Client: What chemical problem does this site on UPF0122 protein GT589_05385, from Peptoclostridium, pose for a minibinder?

Consultant: It sets greasy helical surface beside clusters of acidic side chains, so a binder has to cover the one while accommodating the other. All structures and binding changes here are computed, not measured.

Client: Here is the target: MDLDKVVEISVLYDFYGGLLTDKQRDVVNLYYNEDYSLSEISENLQISRQAVYDTLKRAVKILKEYECKLKLLEKLYARNDLVEEINEGLAQLGEMTENTGCSEMADLIQRLKDCCRELLK

And the starting binder: SGDLERVLSGIDRLLAEVRKPGYDAELVIRIIDETIAILDEPLAKQISPLYRFVYLALKKIRMRISELSADEIIGYLEEAQKRLKEAIARQ

Backbone model:
């Protein structure tokens, strides 16, 4: 399996996994996060390999449909990109004002950096 | 950051071991576990495609170490190394 595709589904699961049934969540997690084979999941959950495959296909479709409609992951990536640009600007501002000795300016810059850190949590 | 470089160091150690004829699988697993522990941190790392790629690659190697050839393992590790080096260069 293309590992980049596995990464995509694994991240979607973190966002939208709560919208899946318990069975769907178990199957998706074992397959995409824990690297279990269909056969291993079949034995672990006591369902047929075909049922595992059908559950995976349905769950992945649900995860992709929610992202298509809500775009929460896309928006979070865009927000994080903007926050990183702000961080870069604050670093530059800190350098430009380094020799001023203004503790109020240094404190403000640090407080803004702390806000960026919180946004990326 | 320091975390990107610590993760890259783990990848480099893994490559060095796996490239040996008859590499030590128990050592590989231990280095994987140490490297994964670095990745278990804030949400920004959890949603990062880079850190998720590295995590899932290491997890696959750990789960399938007896089934994967050394060349397959090296392939995953080299791709992770490439991505980590690109990210470090952007800092």
């Amino acid at each position: 399996m293309d590992l980049d595709k596995v990464v995509e589904i694994s991240v979607l699961y973190d966002f939208y996994g709560g919208l899946l049934t318990d069975k769907q969540r178990d199957v998706v997690n074992l397959y995409y996060n824990e690297d279990y084979s269909l056969s291993e999941i079949s034995e672990n959950l006591q369902i047929s390999r075909q049922a595992v495959y059908d559950t995976l296909k349905r769950a992945v479709k649900i995860l992709k449909e929610y992202e298509c409609k809500l775009k929460l992951l896309e928006k979070l990536y865009a927000r994080n990109d903007l926050v990183e640009e702000i961080n870069e600007g604050l670093a530059q501002l800190g350098e430009m004002t380094e020799n001023t000795g203004c503790s109020e300016m240094a404190d403000l810059i640090q407080r803004l950096k702390d806000c960026c850190r919180e946004l990326l949590k | 950051s320091g975390d990107l470089e610590r993760v890259l160091s783990g990848i480099d150690r893994l490559l060095a071991e796996v490239r040996k004829p008859g590499y030590d699988a128990e050592l590989v697993i231990r280095i994987i576990d140490e490297t994964i522990a670095i990745l278990d941190e804030p949400l920004a790392k959890q949603i990062s495609p880079l850190y998720r790629f590295v995590y899932l690659a290491l997890k696959k190697i750990r789960m399938r170490i007896s089934e994967l050839s050394a060349d397959e393992i090296i392939g995953y590790l080299e791709e992770a190394q490439k991505r980590l080096k690109e990210a470090i260069a952007r800092q």

Is it neutral for binding to change the binder's F to M at position 53, L to R at 56 and K to M at 60?

Consultant: No, the predicted loss is large, so the starting design stays. In its third helix, F53 and L56 cover target V7 and its neighbors, while K60 pairs with target D35. The variant has no reliable pose, so I can't separate the mutations' effects.

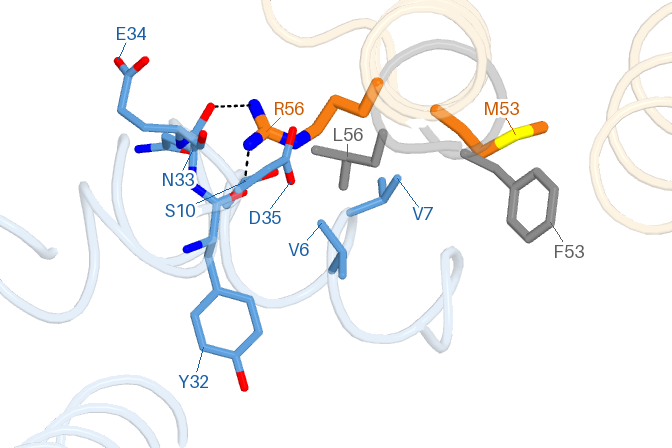
L to R at 56 and F to M at 53 near target V6, V7 and N33, with old side chains gray, new ones orange and the target blue. These views use one predicted model apiece and draw its polar contacts as dashes; a bond that most other predictions lack is treated as absent in the text.

Client: Which way does M to R at position 63 push binding?

Consultant: Upward, in the prediction, making this the best design so far. M63 touches target Y36; arginine keeps that, reaches D35 and forms a salt bridge with E40. A polar tip probably suits this acidic patch better.

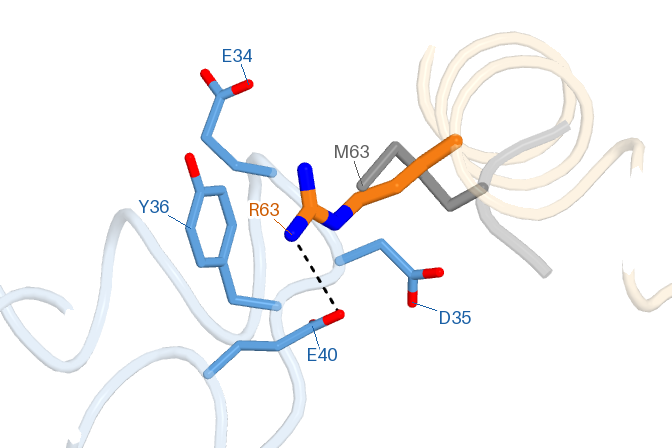
M to R at 63, with target D35, Y36 and E40.

Client: Is a design with Q to N at position 46, L to W at 56 and A to R at 57 stronger or weaker?

Consultant: Much weaker, as modelled, so it is dropped. Q46 hydrogen-bonds to the backbone of target K121, L56 lies against V6, V7 and N33, and A57 grazes L3. The larger replacements may crowd the interface, but no dependable pose emerges to show it.

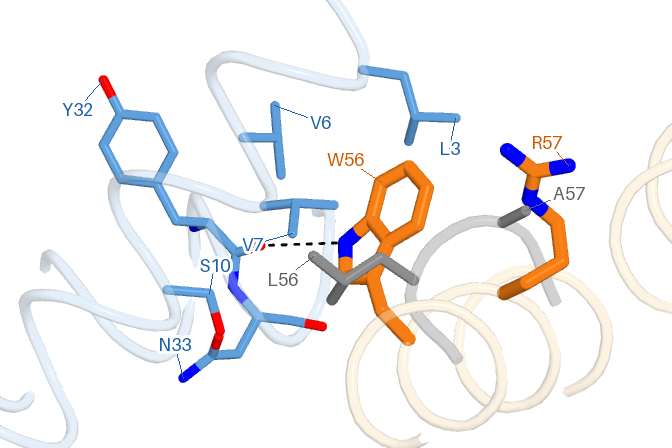
L to W at 56 and A to R at 57, with target L3, V6, V7 and N33.

Client: What's the verdict on Q to N at position 46, F to N at 53 and R to H at 64?

Consultant: Unfavorable: weaker predicted binding, so we discard it. N46 loses the hydrogen bond to target K121, N53 gives up L3, and H64 replaces salt bridges to D35 and E40 with a hydrogen bond to D35. Any of these could contribute.

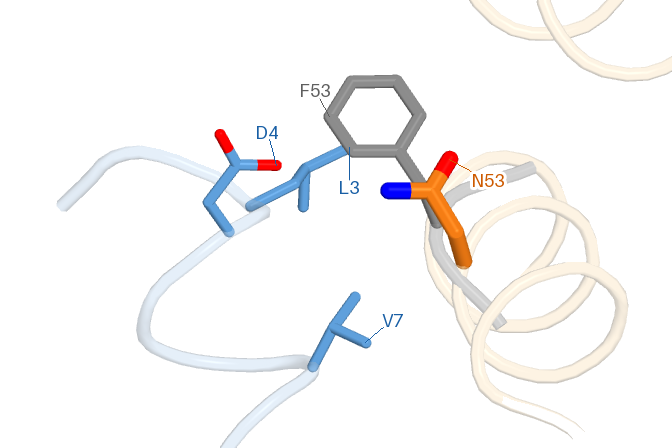
F to N at 53, with target L3, D4 and V7.

Client: Should I expect L to V at position 56 to boost binding?

Consultant: Yes, a boost is predicted, and we keep it. Valine touches only target V7, giving up V6 and N33, but binder Y55 now reaches target N33 and E34, and binder P49 meets target V11. The smaller side chain may let the helix settle better.

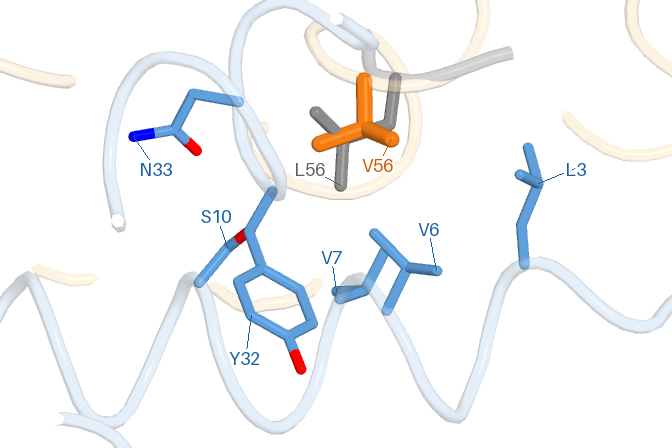
L to V at 56, with target V6, V7 and N33.

Client: Is it neutral to change the binder's V to L at position 7, P to V at 42 and S to N at 48?

Consultant: No, it's predicted to help, and all three carry forward. They sit in the first helix, second helix and a loop, and none steadily touches the target before or after. The contacts don't explain the gain.

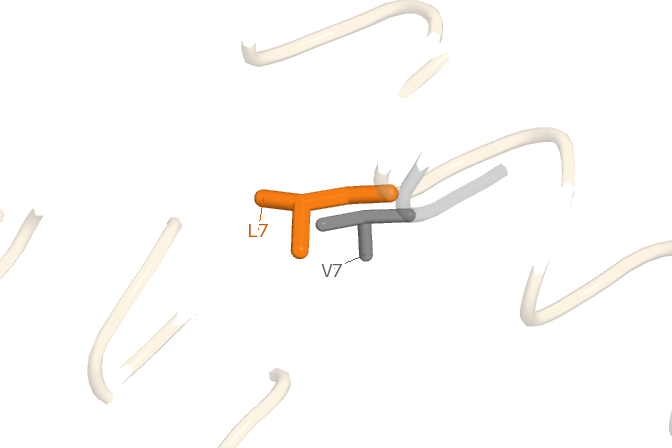
V to L at binder position 7, with no target residue near enough to draw.

Client: Where does binding go with L to V at position 39, P to R at 49 and V to L at 56?

Consultant: Sharply downward in the model, so we keep none. Position 39 stays clear of the target. P49 nestles against target V11, L76 and Y77, whereas arginine touches V7 and Y77, bringing charge to a greasy patch. Restoring L56 also reverses an earlier gain, so the blame may be shared.

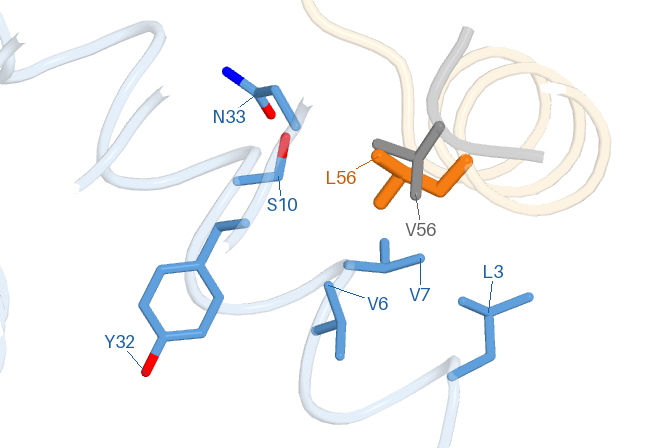
V to L at 56, with target V6, V7 and N33.

Client: Is R to K at position 63 stronger or weaker than the best design so far?

Consultant: Neither; it's predicted to be on par, and arginine stays. Lysine loses a hydrogen bond to target Y36 but still touches it and pairs with E40, which apparently suffices.

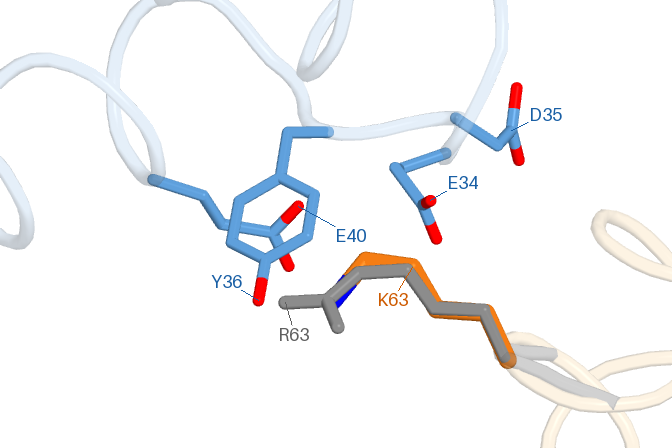
R to K at 63, with target D35, Y36 and E40.

Client: How do you judge Y to F at position 76?

Consultant: Indifferent: no real computed change, so tyrosine remains. Either ring, on the binder's fourth helix, rests against target M1 and L3, suggesting the hydroxyl adds little.

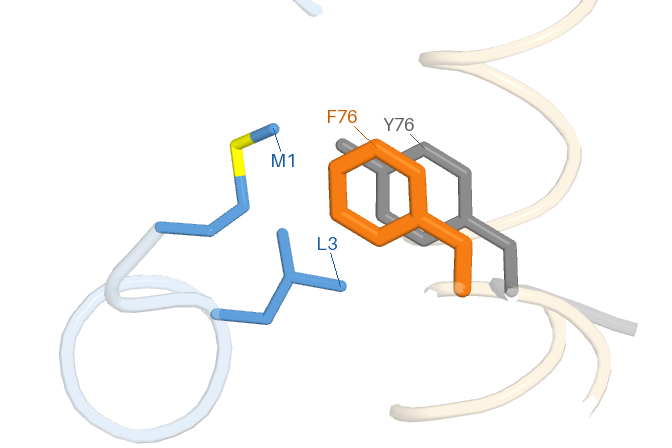
Y to F at 76, with target M1 and L3.

Client: Would I to E at position 47 improve binding?

Consultant: No, expect a decline; we keep isoleucine. This loop residue lies against target D14 and F15. Glutamate keeps those contacts and adds V11, but puts negative charge beside D14, and repulsion is a likely cost.

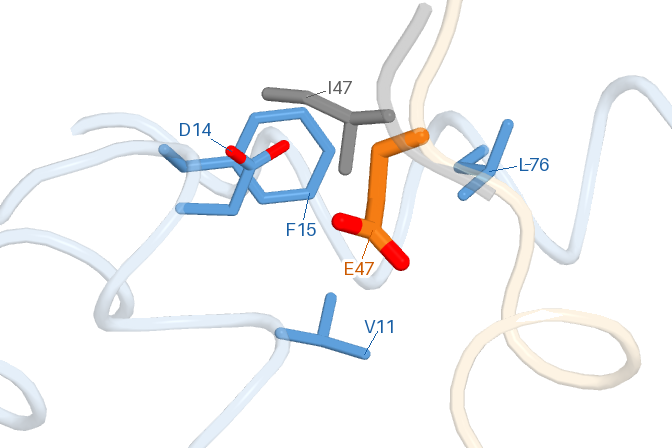
I to E at 47, with target V11, D14 and F15.

Client: Is K to H at position 60 a neutral change?

Consultant: Yes, by prediction, and lysine stays. Histidine trades the salt bridge with target D35 for a hydrogen bond, and touches M1 instead of L3. A polar partner for D35 seems enough.

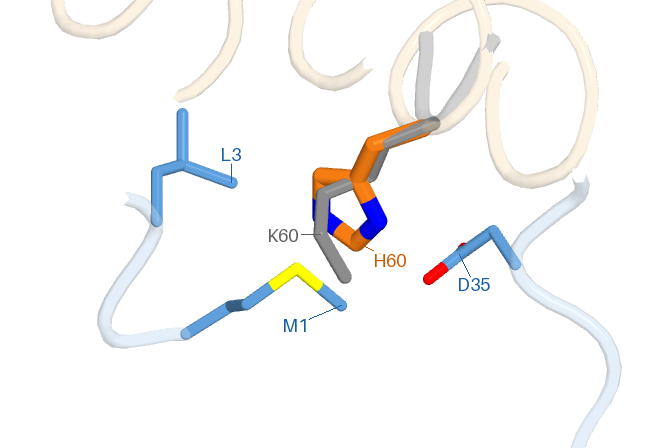
K to H at 60, with target M1, L3 and D35.

Client: In which direction does R to Q at position 63 move binding?

Consultant: Nowhere, in the model, so R63 remains. Glutamine lies against target D35 and Y36 without the E40 salt bridge. That suggests arginine's advantage over methionine owes more to polarity than to charge.

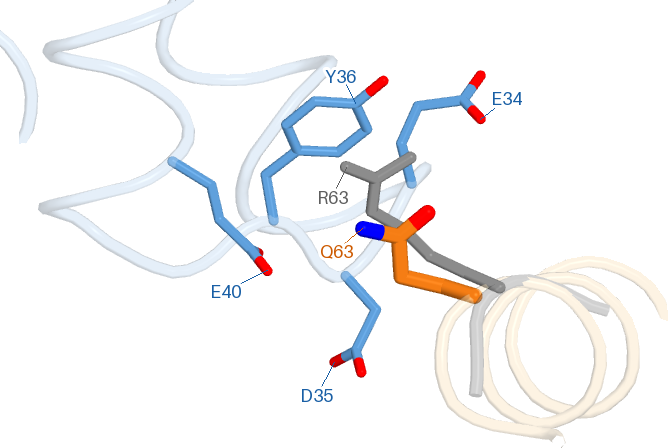
R to Q at 63, with target D35, Y36 and E40.

Client: Is binding stronger or weaker with I to F at position 47, R to H at 52 and Q to Y at 91?

Consultant: Far weaker, as predicted, so these are set aside. F47 reaches target L73 and L76, while binder P49 loses V11 and L76. H52 hydrogen-bonds to target D14 but lacks arginine's salt bridge there and its hold on V7 and N33. The terminal Y91 newly touches target N87 and L120, but the added contacts evidently don't compensate.

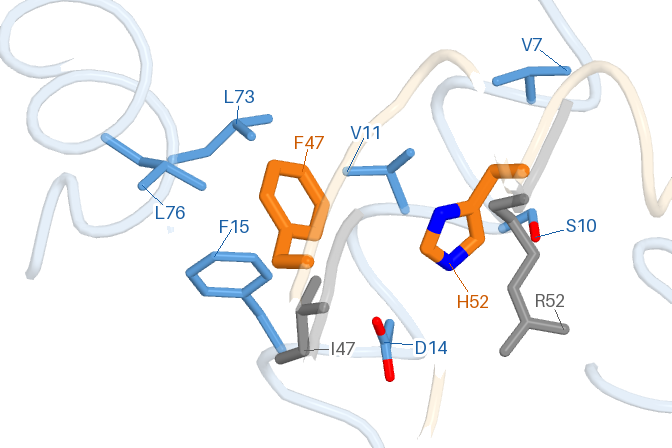
R to H at 52 and I to F at 47, with target V11, D14, F15 and L76.

Client: What's your verdict on I to V at position 47?

Consultant: No real change is predicted, and isoleucine stays. Valine covers the same target D14 and F15, so a smaller branched hydrophobe appears adequate.

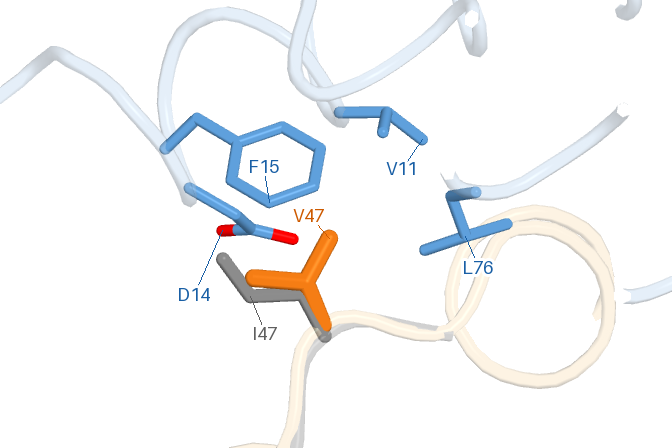
I to V at 47, with target D14 and F15.

Client: Can I expect a boost from P to I at position 49, R to N at 52 and R to K at 63?

Consultant: No, a decline is predicted, and we don't adopt them. I49 exchanges target V11 for L73. N52 hydrogen-bonds to target S10 and D14 but loses the salt bridge, V7 and N33. K63, still paired with target E40, is neutral alone, which points toward the other two.

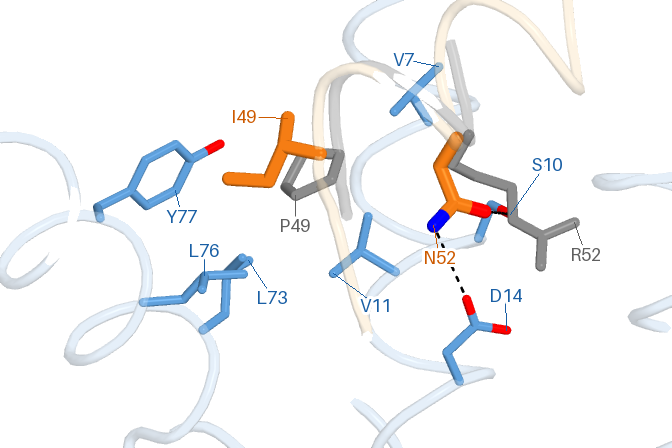
P to I at 49 and R to N at 52, with target S10, V11, D14 and L73.

Client: Is R to V at position 52 neutral?

Consultant: No, the computed loss is large, so arginine stays. Valine still touches target V7 and V11 but loses S10, the D14 salt bridge and the N33 hydrogen bond. Binder Y55 and V56 lose contacts too. Arginine's long stem and charged tip seem to hold this region together.

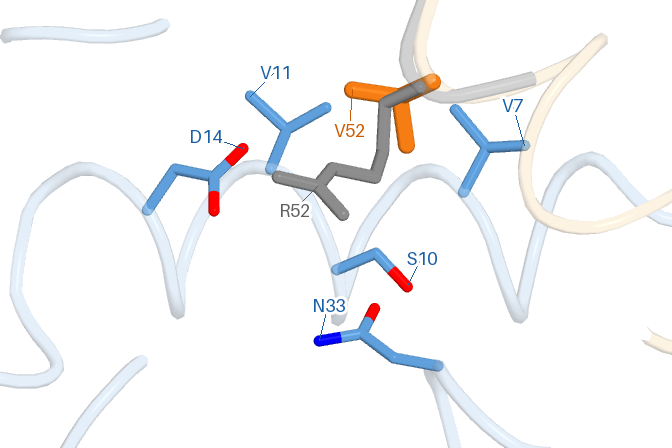
R to V at 52, with target V7, S10, V11, D14 and N33.

Client: Which way does R to L at position 90 take binding?

Consultant: It stays put in the prediction, and we keep arginine. Near the binder's end, leucine still touches target E84 and makes a backbone hydrogen bond to N87. The lost E84 salt bridge seems dispensable.

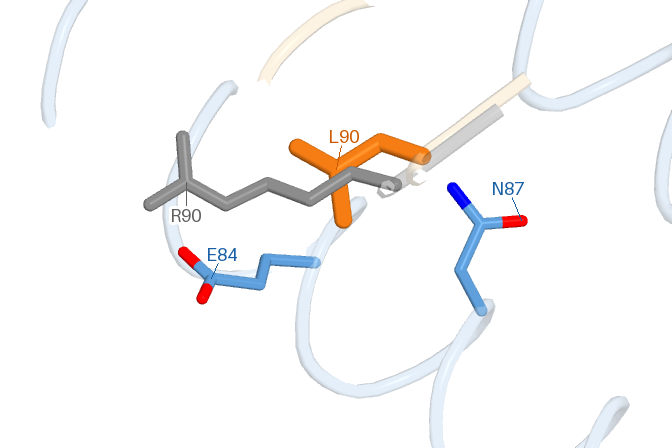
R to L at 90, with target E84 and N87.

Client: So which design is best overall?

Consultant: The one carrying V to L at position 7, P to V at 42, S to N at 48, L to V at 56 and M to R at 63. It has a confidently modelled interface and far better predicted binding than the start.

Its sequence: SGDLERLLSGIDRLLAEVRKPGYDAELVIRIIDETIAILDEVLAKQINPLYRFVYVALKKIRRRISELSADEIIGYLEEAQKRLKEAIARQ

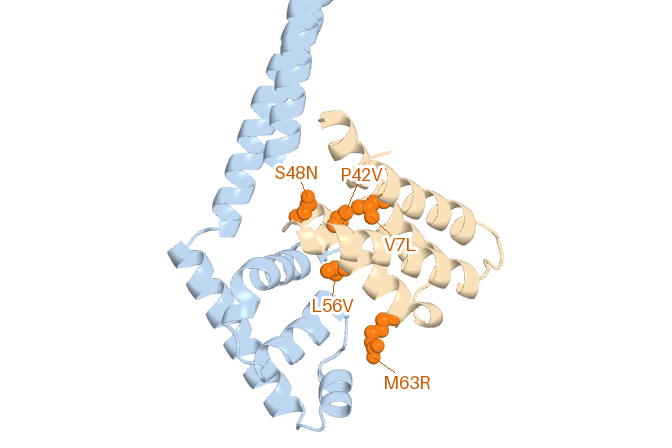
The final complex, with the target pale blue, the binder pale orange and side chains that differ from the start as orange spheres.

Client: What does this target want from a binder?

Consultant: The predictions favor an interface built on the third helix, with R52 lying across target V7, S10 and V11 and pairing with D14. They prefer valine to leucine at binder position 56, accept isoleucine or valine at 47, and accept either tyrosine or phenylalanine at 76. Facing target D35, Y36 and E40, they favor polar residues: lysine or histidine at 60, and arginine, lysine or glutamine at 63. Binder P49, F53 and R64 look worth keeping, though they change only alongside other mutations. Avoid shortening R52, placing an acid beside target D14 and, less certainly, putting bulk at 56.